Student: The target is a DUF1902 domain-containing protein from Alphaproteobacteria.

Target sequence: MTREKSSSFTVTATWDAEAGVFTSQSDVPGLHVEAATFDEFVDLVRDLAPEMIADNRPDLKGPFSIHIEARRDLVLPAA

Starting binder: SSERKKLIRRMGNLLDAALPDVKEAYRKGEPGKSDLEIVKEAFKDFLRANGIDVSGYSEEDLRAFARGLLNDARAQ

Predicted complex (target, then binder):
Amino acid sequence: MTREKSSSFTVTATWDAEAGVFTSQSDVPGLHVEAATFDEFVDLVRDLAPEMIADNRPDLKGPFSIHIEARRDLVLPAA
Amino acid sequence: SSERKKLIRRMGNLLDAALPDVKEAYRKGEPGKSDLEIVKEAFKDFLRANGIDVSGYSEEDLRAFARGLLNDARAQ
């Protein structure tokens, strides 16, 4: 069991049905992305999160653990 | 694209800085406007107050940024 942990972040990809995109909510400072697919969303996070962390939290050293989860709510009609 | 990623990176800290103003506008509401429109206009007001030319951004980009801000305002 490791007594020290690397810095970790969580990014939630929430589906916006009206816009047809996943939108982000995260504890990565300054990270605001959207994408039509989850794969594209993950690519944007991979490309941008390290730079945003470096810009806003220069006290933190990598590597970083980034947990990405998808959230989609459905409102179903009555049968 | 590389150009869109550069825009997203530059705007990210500005979006975080705008969030308090956006949250206040969201909480107040405005009759006859959707939540997204309220947030978009609050963000545009923030940009103007900080000397940033709003006409430099497309309405599509402003709406995309507003979606993220609205999501953040609703979570808080």

Tutor: All structures and changes in binding here are predictions, not measurements.

Student: Which way does R9I/N13F in the binder shift affinity?

Tutor: Sharply downward, the prediction says. On helix 1, R9 lies against target E51 and M52 and forms salt bridges with E51 and D55, while binder N13 hydrogen-bonds to target N56. Hydrophobic replacements cannot make those polar links, and the variant finds no reliable binding position. Either could be responsible.

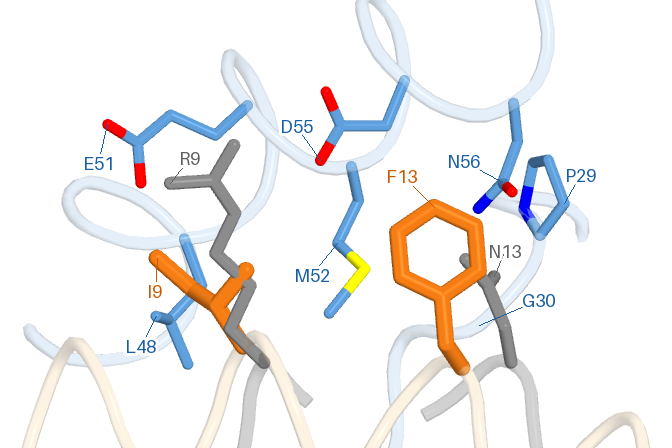
R9I/N13F near target E51, M52, D55 and N56, with old side chains gray, new ones orange and target residues blue. Only one of the repeated predictions is pictured each time, with dashes for its possible hydrogen bonds; the description keeps to bonds found in a majority of the models.

Student: What's the verdict on A64I/D72L?

Tutor: Unfavourable, with far weaker predicted binding. On helix 3, A64 only grazes target E34, and D72 brushes target S24, Q25 and H32. The variant cannot be placed with confidence, which the loss of such light contacts hardly explains.

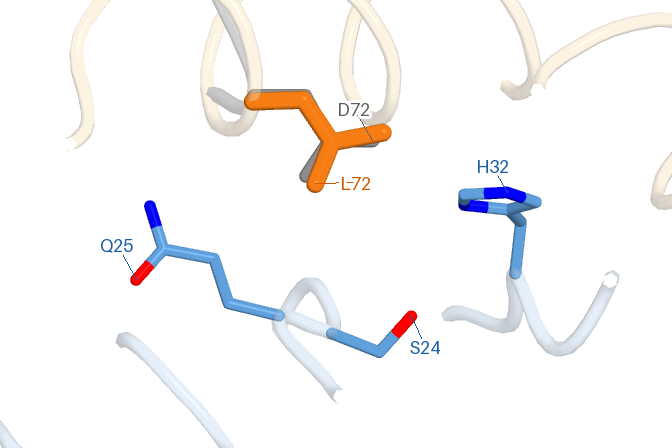
D72L beside target S24, Q25 and H32.

Student: If I8L/N71E were made, would binding suffer?

Tutor: No, it is expected to hold about steady. Either side chain at position 8 of helix 1 rests on target L48. On helix 3, N71 skims a target strand, whereas E71 presses on its T14 and Q25 and forms a salt bridge with the target's R71. These contacts bring no clear gain, so neither replacement is kept.

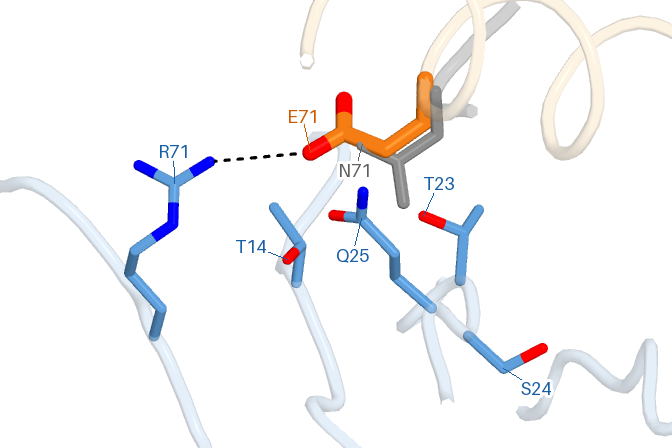
N71E with target T14, Q25 and R71.

Student: Rank R67W/N71V against the running best: which binds more strongly?

Tutor: The running best, by a wide predicted margin. R67 on helix 3 leans on target A19 and pairs with target E34. Tryptophan cannot supply that charge, which may be why no convincing complex emerges, though valine at the lightly engaged position 71 could contribute.

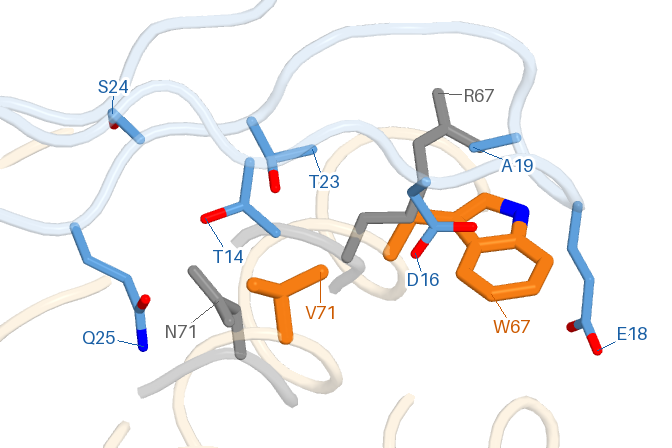
R67W/N71V near target A19, T23 and Q25.

Student: Where does R9E/G12H move affinity?

Tutor: It likely drops steeply, and the docking becomes uncertain. Glutamate puts a negative charge where R9 pairs with acidic target E51 and D55. Histidine adds bulk where G12 just reaches target G30 and H32. Repulsion and crowding are both plausible.

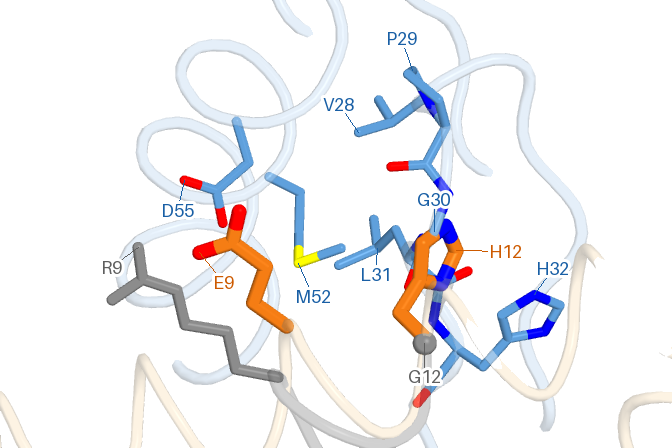
R9E/G12H laid onto the earlier design's pose, near target G30, H32, M52 and D55.

Student: How does K5R/A64V fare?

Tutor: Poorly, with much weaker modelled binding. K5 on helix 1 lies along target L44, D47 and L48, forming a salt bridge with D47. Arginine keeps the charge but has a broader tip, and valine adds a branch near target E34. With no dependable structure for the pair, the cause stays open.

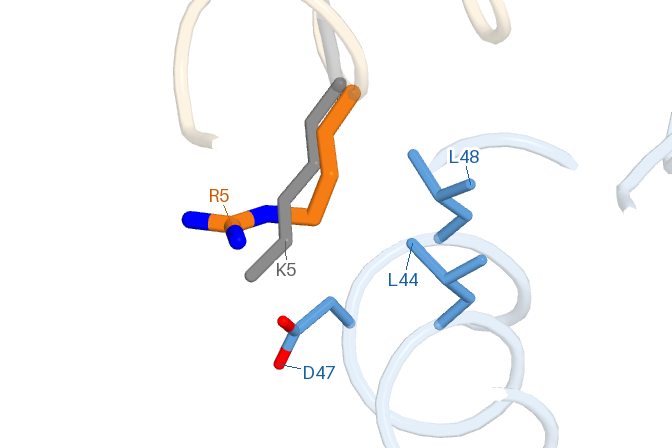
K5R against target L44, D47 and L48.

Student: Would R9E/L15V hurt binding?

Tutor: Yes, predicted binding suffers greatly, and again no settled complex appears. The charge reversal faces target E51 and D55, while valine shortens a helix 1 side chain resting on target H32. Both rounds with R9E fit repulsion, but neither isolates it.

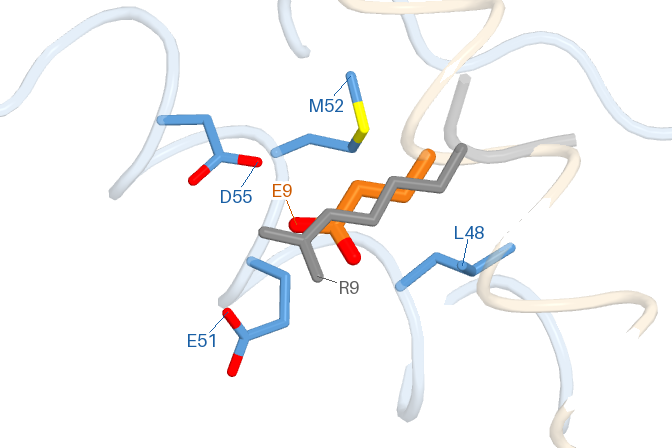
R9E facing target E51, M52 and D55.

Student: Which binds more strongly, R9I alone or the running best?

Tutor: The running best is predicted to. Isoleucine still touches target E51 and M52 but loses both salt bridges. Binder K5 picks up a bridge to E51 and a hydrogen bond to the target's D47 backbone, without making up the loss. Position 9 seems to need charge as well as packing.

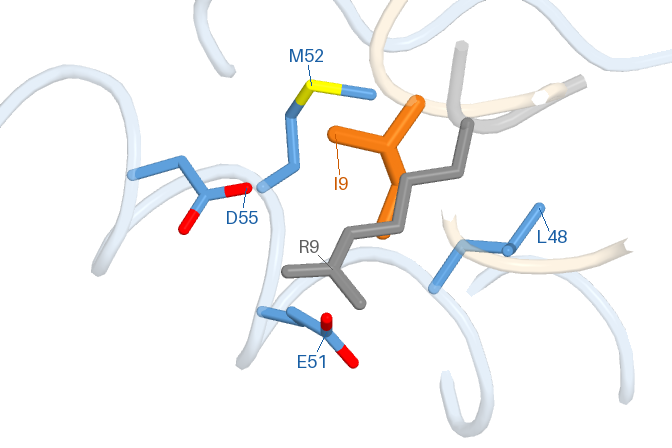
R9I among target L48, E51, M52 and D55.

Student: Predict the direction for A64I/N71R.

Tutor: Downward; affinity likely falls a long way. A64 and N71 make only glancing contact, with target E34 and the strand around Q25 respectively. Both side chains grow, and one gains a positive charge, but the variant's placement is too uncertain to show what goes amiss.

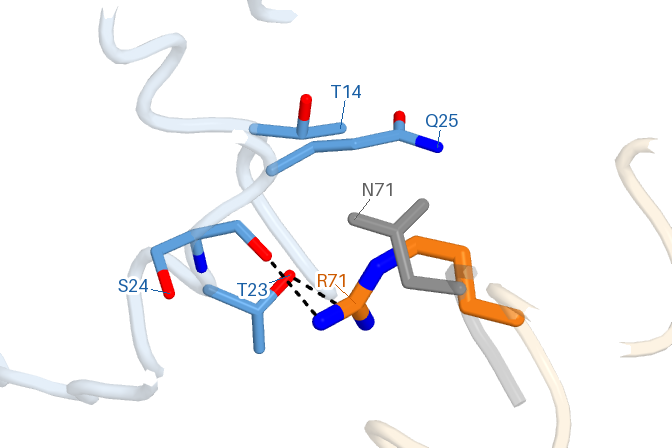
N71R near target T14, T23, S24 and Q25.

Student: And the verdict on A64I by itself?

Tutor: Unfavourable, with weaker computed binding and no trustworthy pose. Isoleucine branches close to the backbone and suits a helix less well than alanine, so it may disturb how helix 3 sits beside target E34. The starting binder remains the running best.

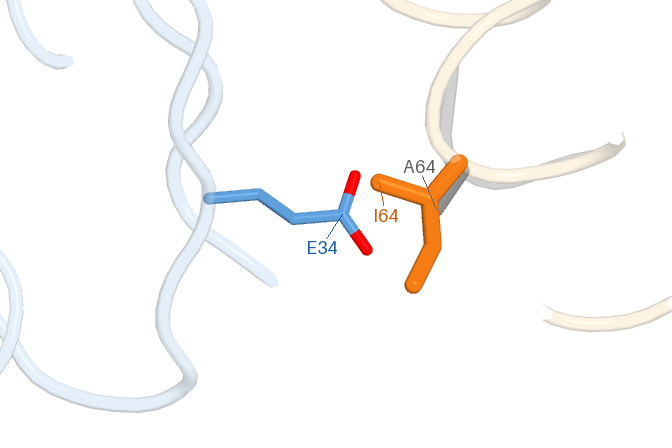
A64I beside target E34.

Student: Would binding suffer with I52E/G68S?

Tutor: No, it is predicted to improve, and this becomes the running best. G68 on helix 3 has no lasting target contact, whereas serine nestles against target H32 and hydrogen-bonds to it. Binder position 52, in a loop, stays off the target either way. Serine offers the visible explanation, although this round cannot separate the two.

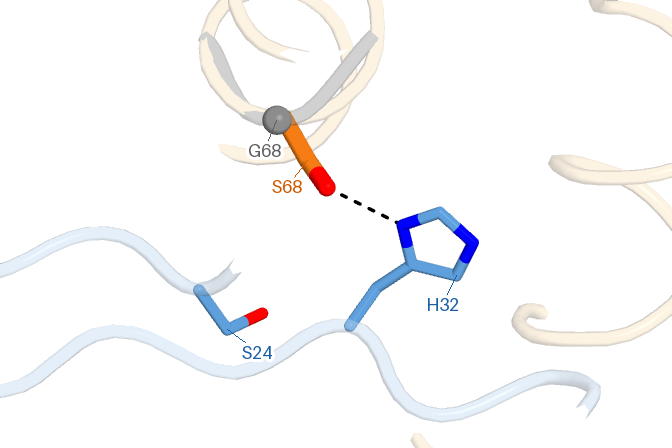
G68S with target S24 and H32.

Student: How does S68A rank against that new running best?

Tutor: The running best binds more strongly in the prediction, so serine stays. Alanine still meets target H32 but loses the hydrogen bond. Since only the hydroxyl is removed, this suggests that the bond itself matters.

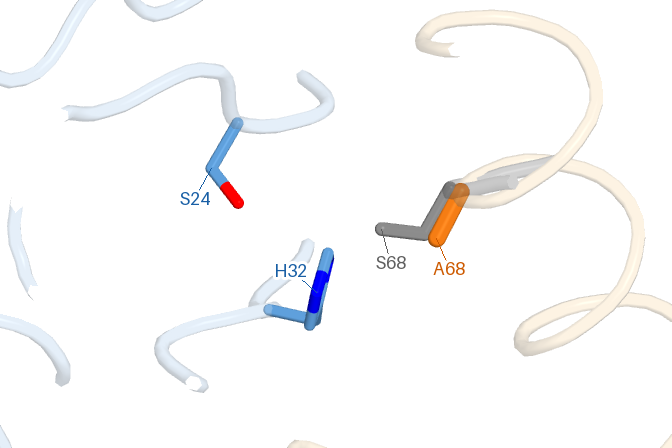
S68A with target S24 and H32.

Student: In which direction does N71K take affinity?

Tutor: Downward; it likely drops. In the running best, N71 hydrogen-bonds to the backbone of target S24, and its own backbone bonds to target Q25. Lysine loses both and simply lies against Q25. Its positive charge may also be unwelcome near the target's R71.

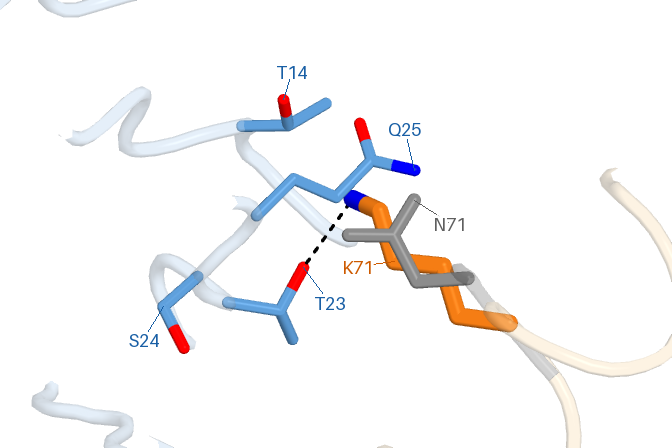
N71K near target T23, S24 and Q25.

Student: What's the call on L15A?

Tutor: Favourable: modelled binding improves, and the replacement is kept. Alanine still contacts target H32. Binder F65 now reaches H32 too, and S68 gains a hydrogen bond to the target's S24 backbone, although binder I8 leaves target L48. A smaller side chain on helix 1 probably lets helix 3 settle closer.

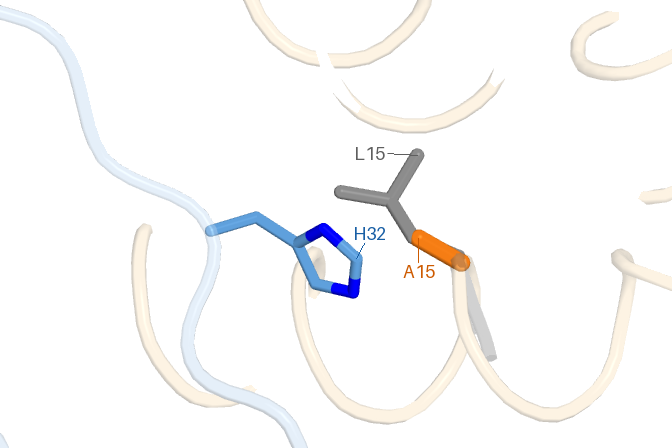
L15A beside target H32.

Student: If K6E were made, would binding weaken?

Tutor: No, it is predicted to stay about level. Position 6 is on helix 1, but neither lysine nor glutamate keeps any contact with the target, which probably explains why this charge reversal is tolerated. The running best retains K6.

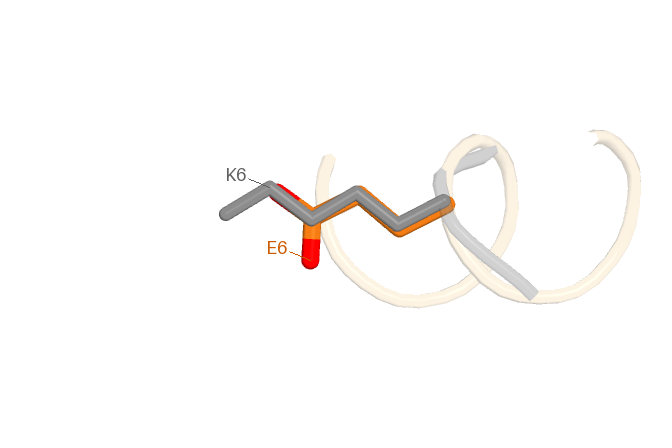
K6E, with no target residue close enough to be drawn.

Student: Between R9A/A64L and the running best, which is stronger?

Tutor: The running best has the better expected affinity. Alanine at 9 still touches target M52 but gives up the packing and salt bridge with target E51. Leucine at 64 sits against target E34, as A64 now does. The lost bridge echoes R9I, though leucine may share the blame.

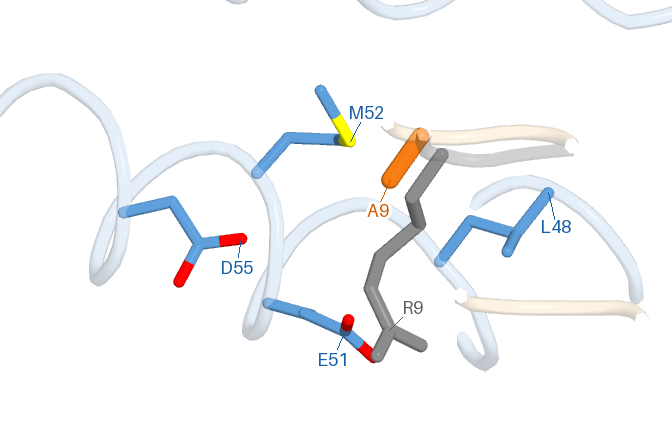
R9A facing target E51, M52 and D55.

Student: Does N71A shift affinity up or down?

Tutor: Neither; it is likely about unchanged, and N71 stays. In the current running best, asparagine only brushes target T23, S24 and Q25. Alanine rests on Q25 and hydrogen-bonds to it through its own backbone. The amide thus looks dispensable here, hinting that lysine's trouble lies in its charge or length.

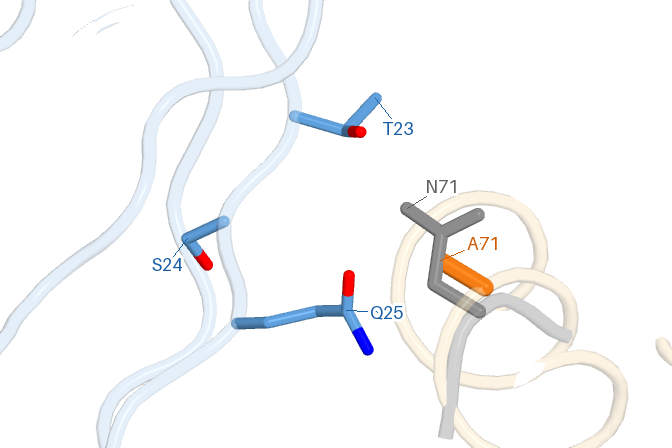
N71A beside target T23, S24 and Q25.

Student: What's the verdict on L19F/K23L?

Tutor: Favourable: predicted binding improves, and both are kept. Neither helix 1 position holds a target contact before or after, though binder N71 now settles against target T23. The replacements may adjust the binder's own packing, but the contacts do not establish a cause.

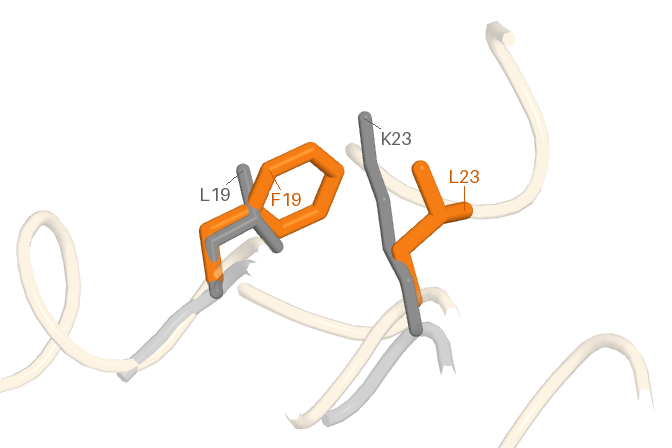
L19F/K23L, with no target residue near enough to be drawn.

Student: Which design is best overall?

Tutor: The one carrying L15A/L19F/K23L/I52E/G68S. It is predicted to bind far better than the start, with a confidently modelled interface.

Its sequence: SSERKKLIRRMGNLADAAFPDVLEAYRKGEPGKSDLEIVKEAFKDFLRANGEDVSGYSEEDLRAFARSLLNDARAQ

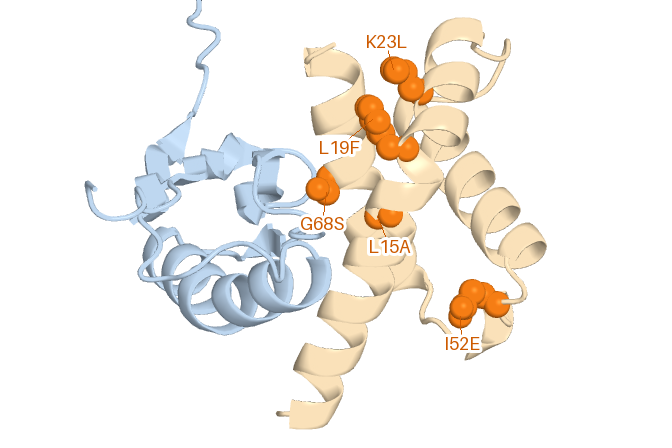
The whole final complex, with the target pale blue, the binder pale orange and side chains that differ from the start as orange spheres.

Student: So what does this target want from a binder?

Tutor: The predictions favour long, positive side chains along its acidic helix: binder K5 at target D47, and R9 at target E51 and D55. Binder R67 likewise pairs with target E34. Polar groups complete helix 1, with N13 bonding to target N56 and binder D16 to target H32 and the G30 backbone. Of these binder residues, only R9 is tested alone.

Around target H32, they favour small side chains: alanine at binder position 15, apparently making room for F65 to touch, and serine at 68, bonding to H32 and the target's S24 backbone. Alanine suits binder position 64, and asparagine or alanine suits 71. They argue against removing the charge at 9 or the hydroxyl at 68, and against putting isoleucine at 64 or lysine at 71.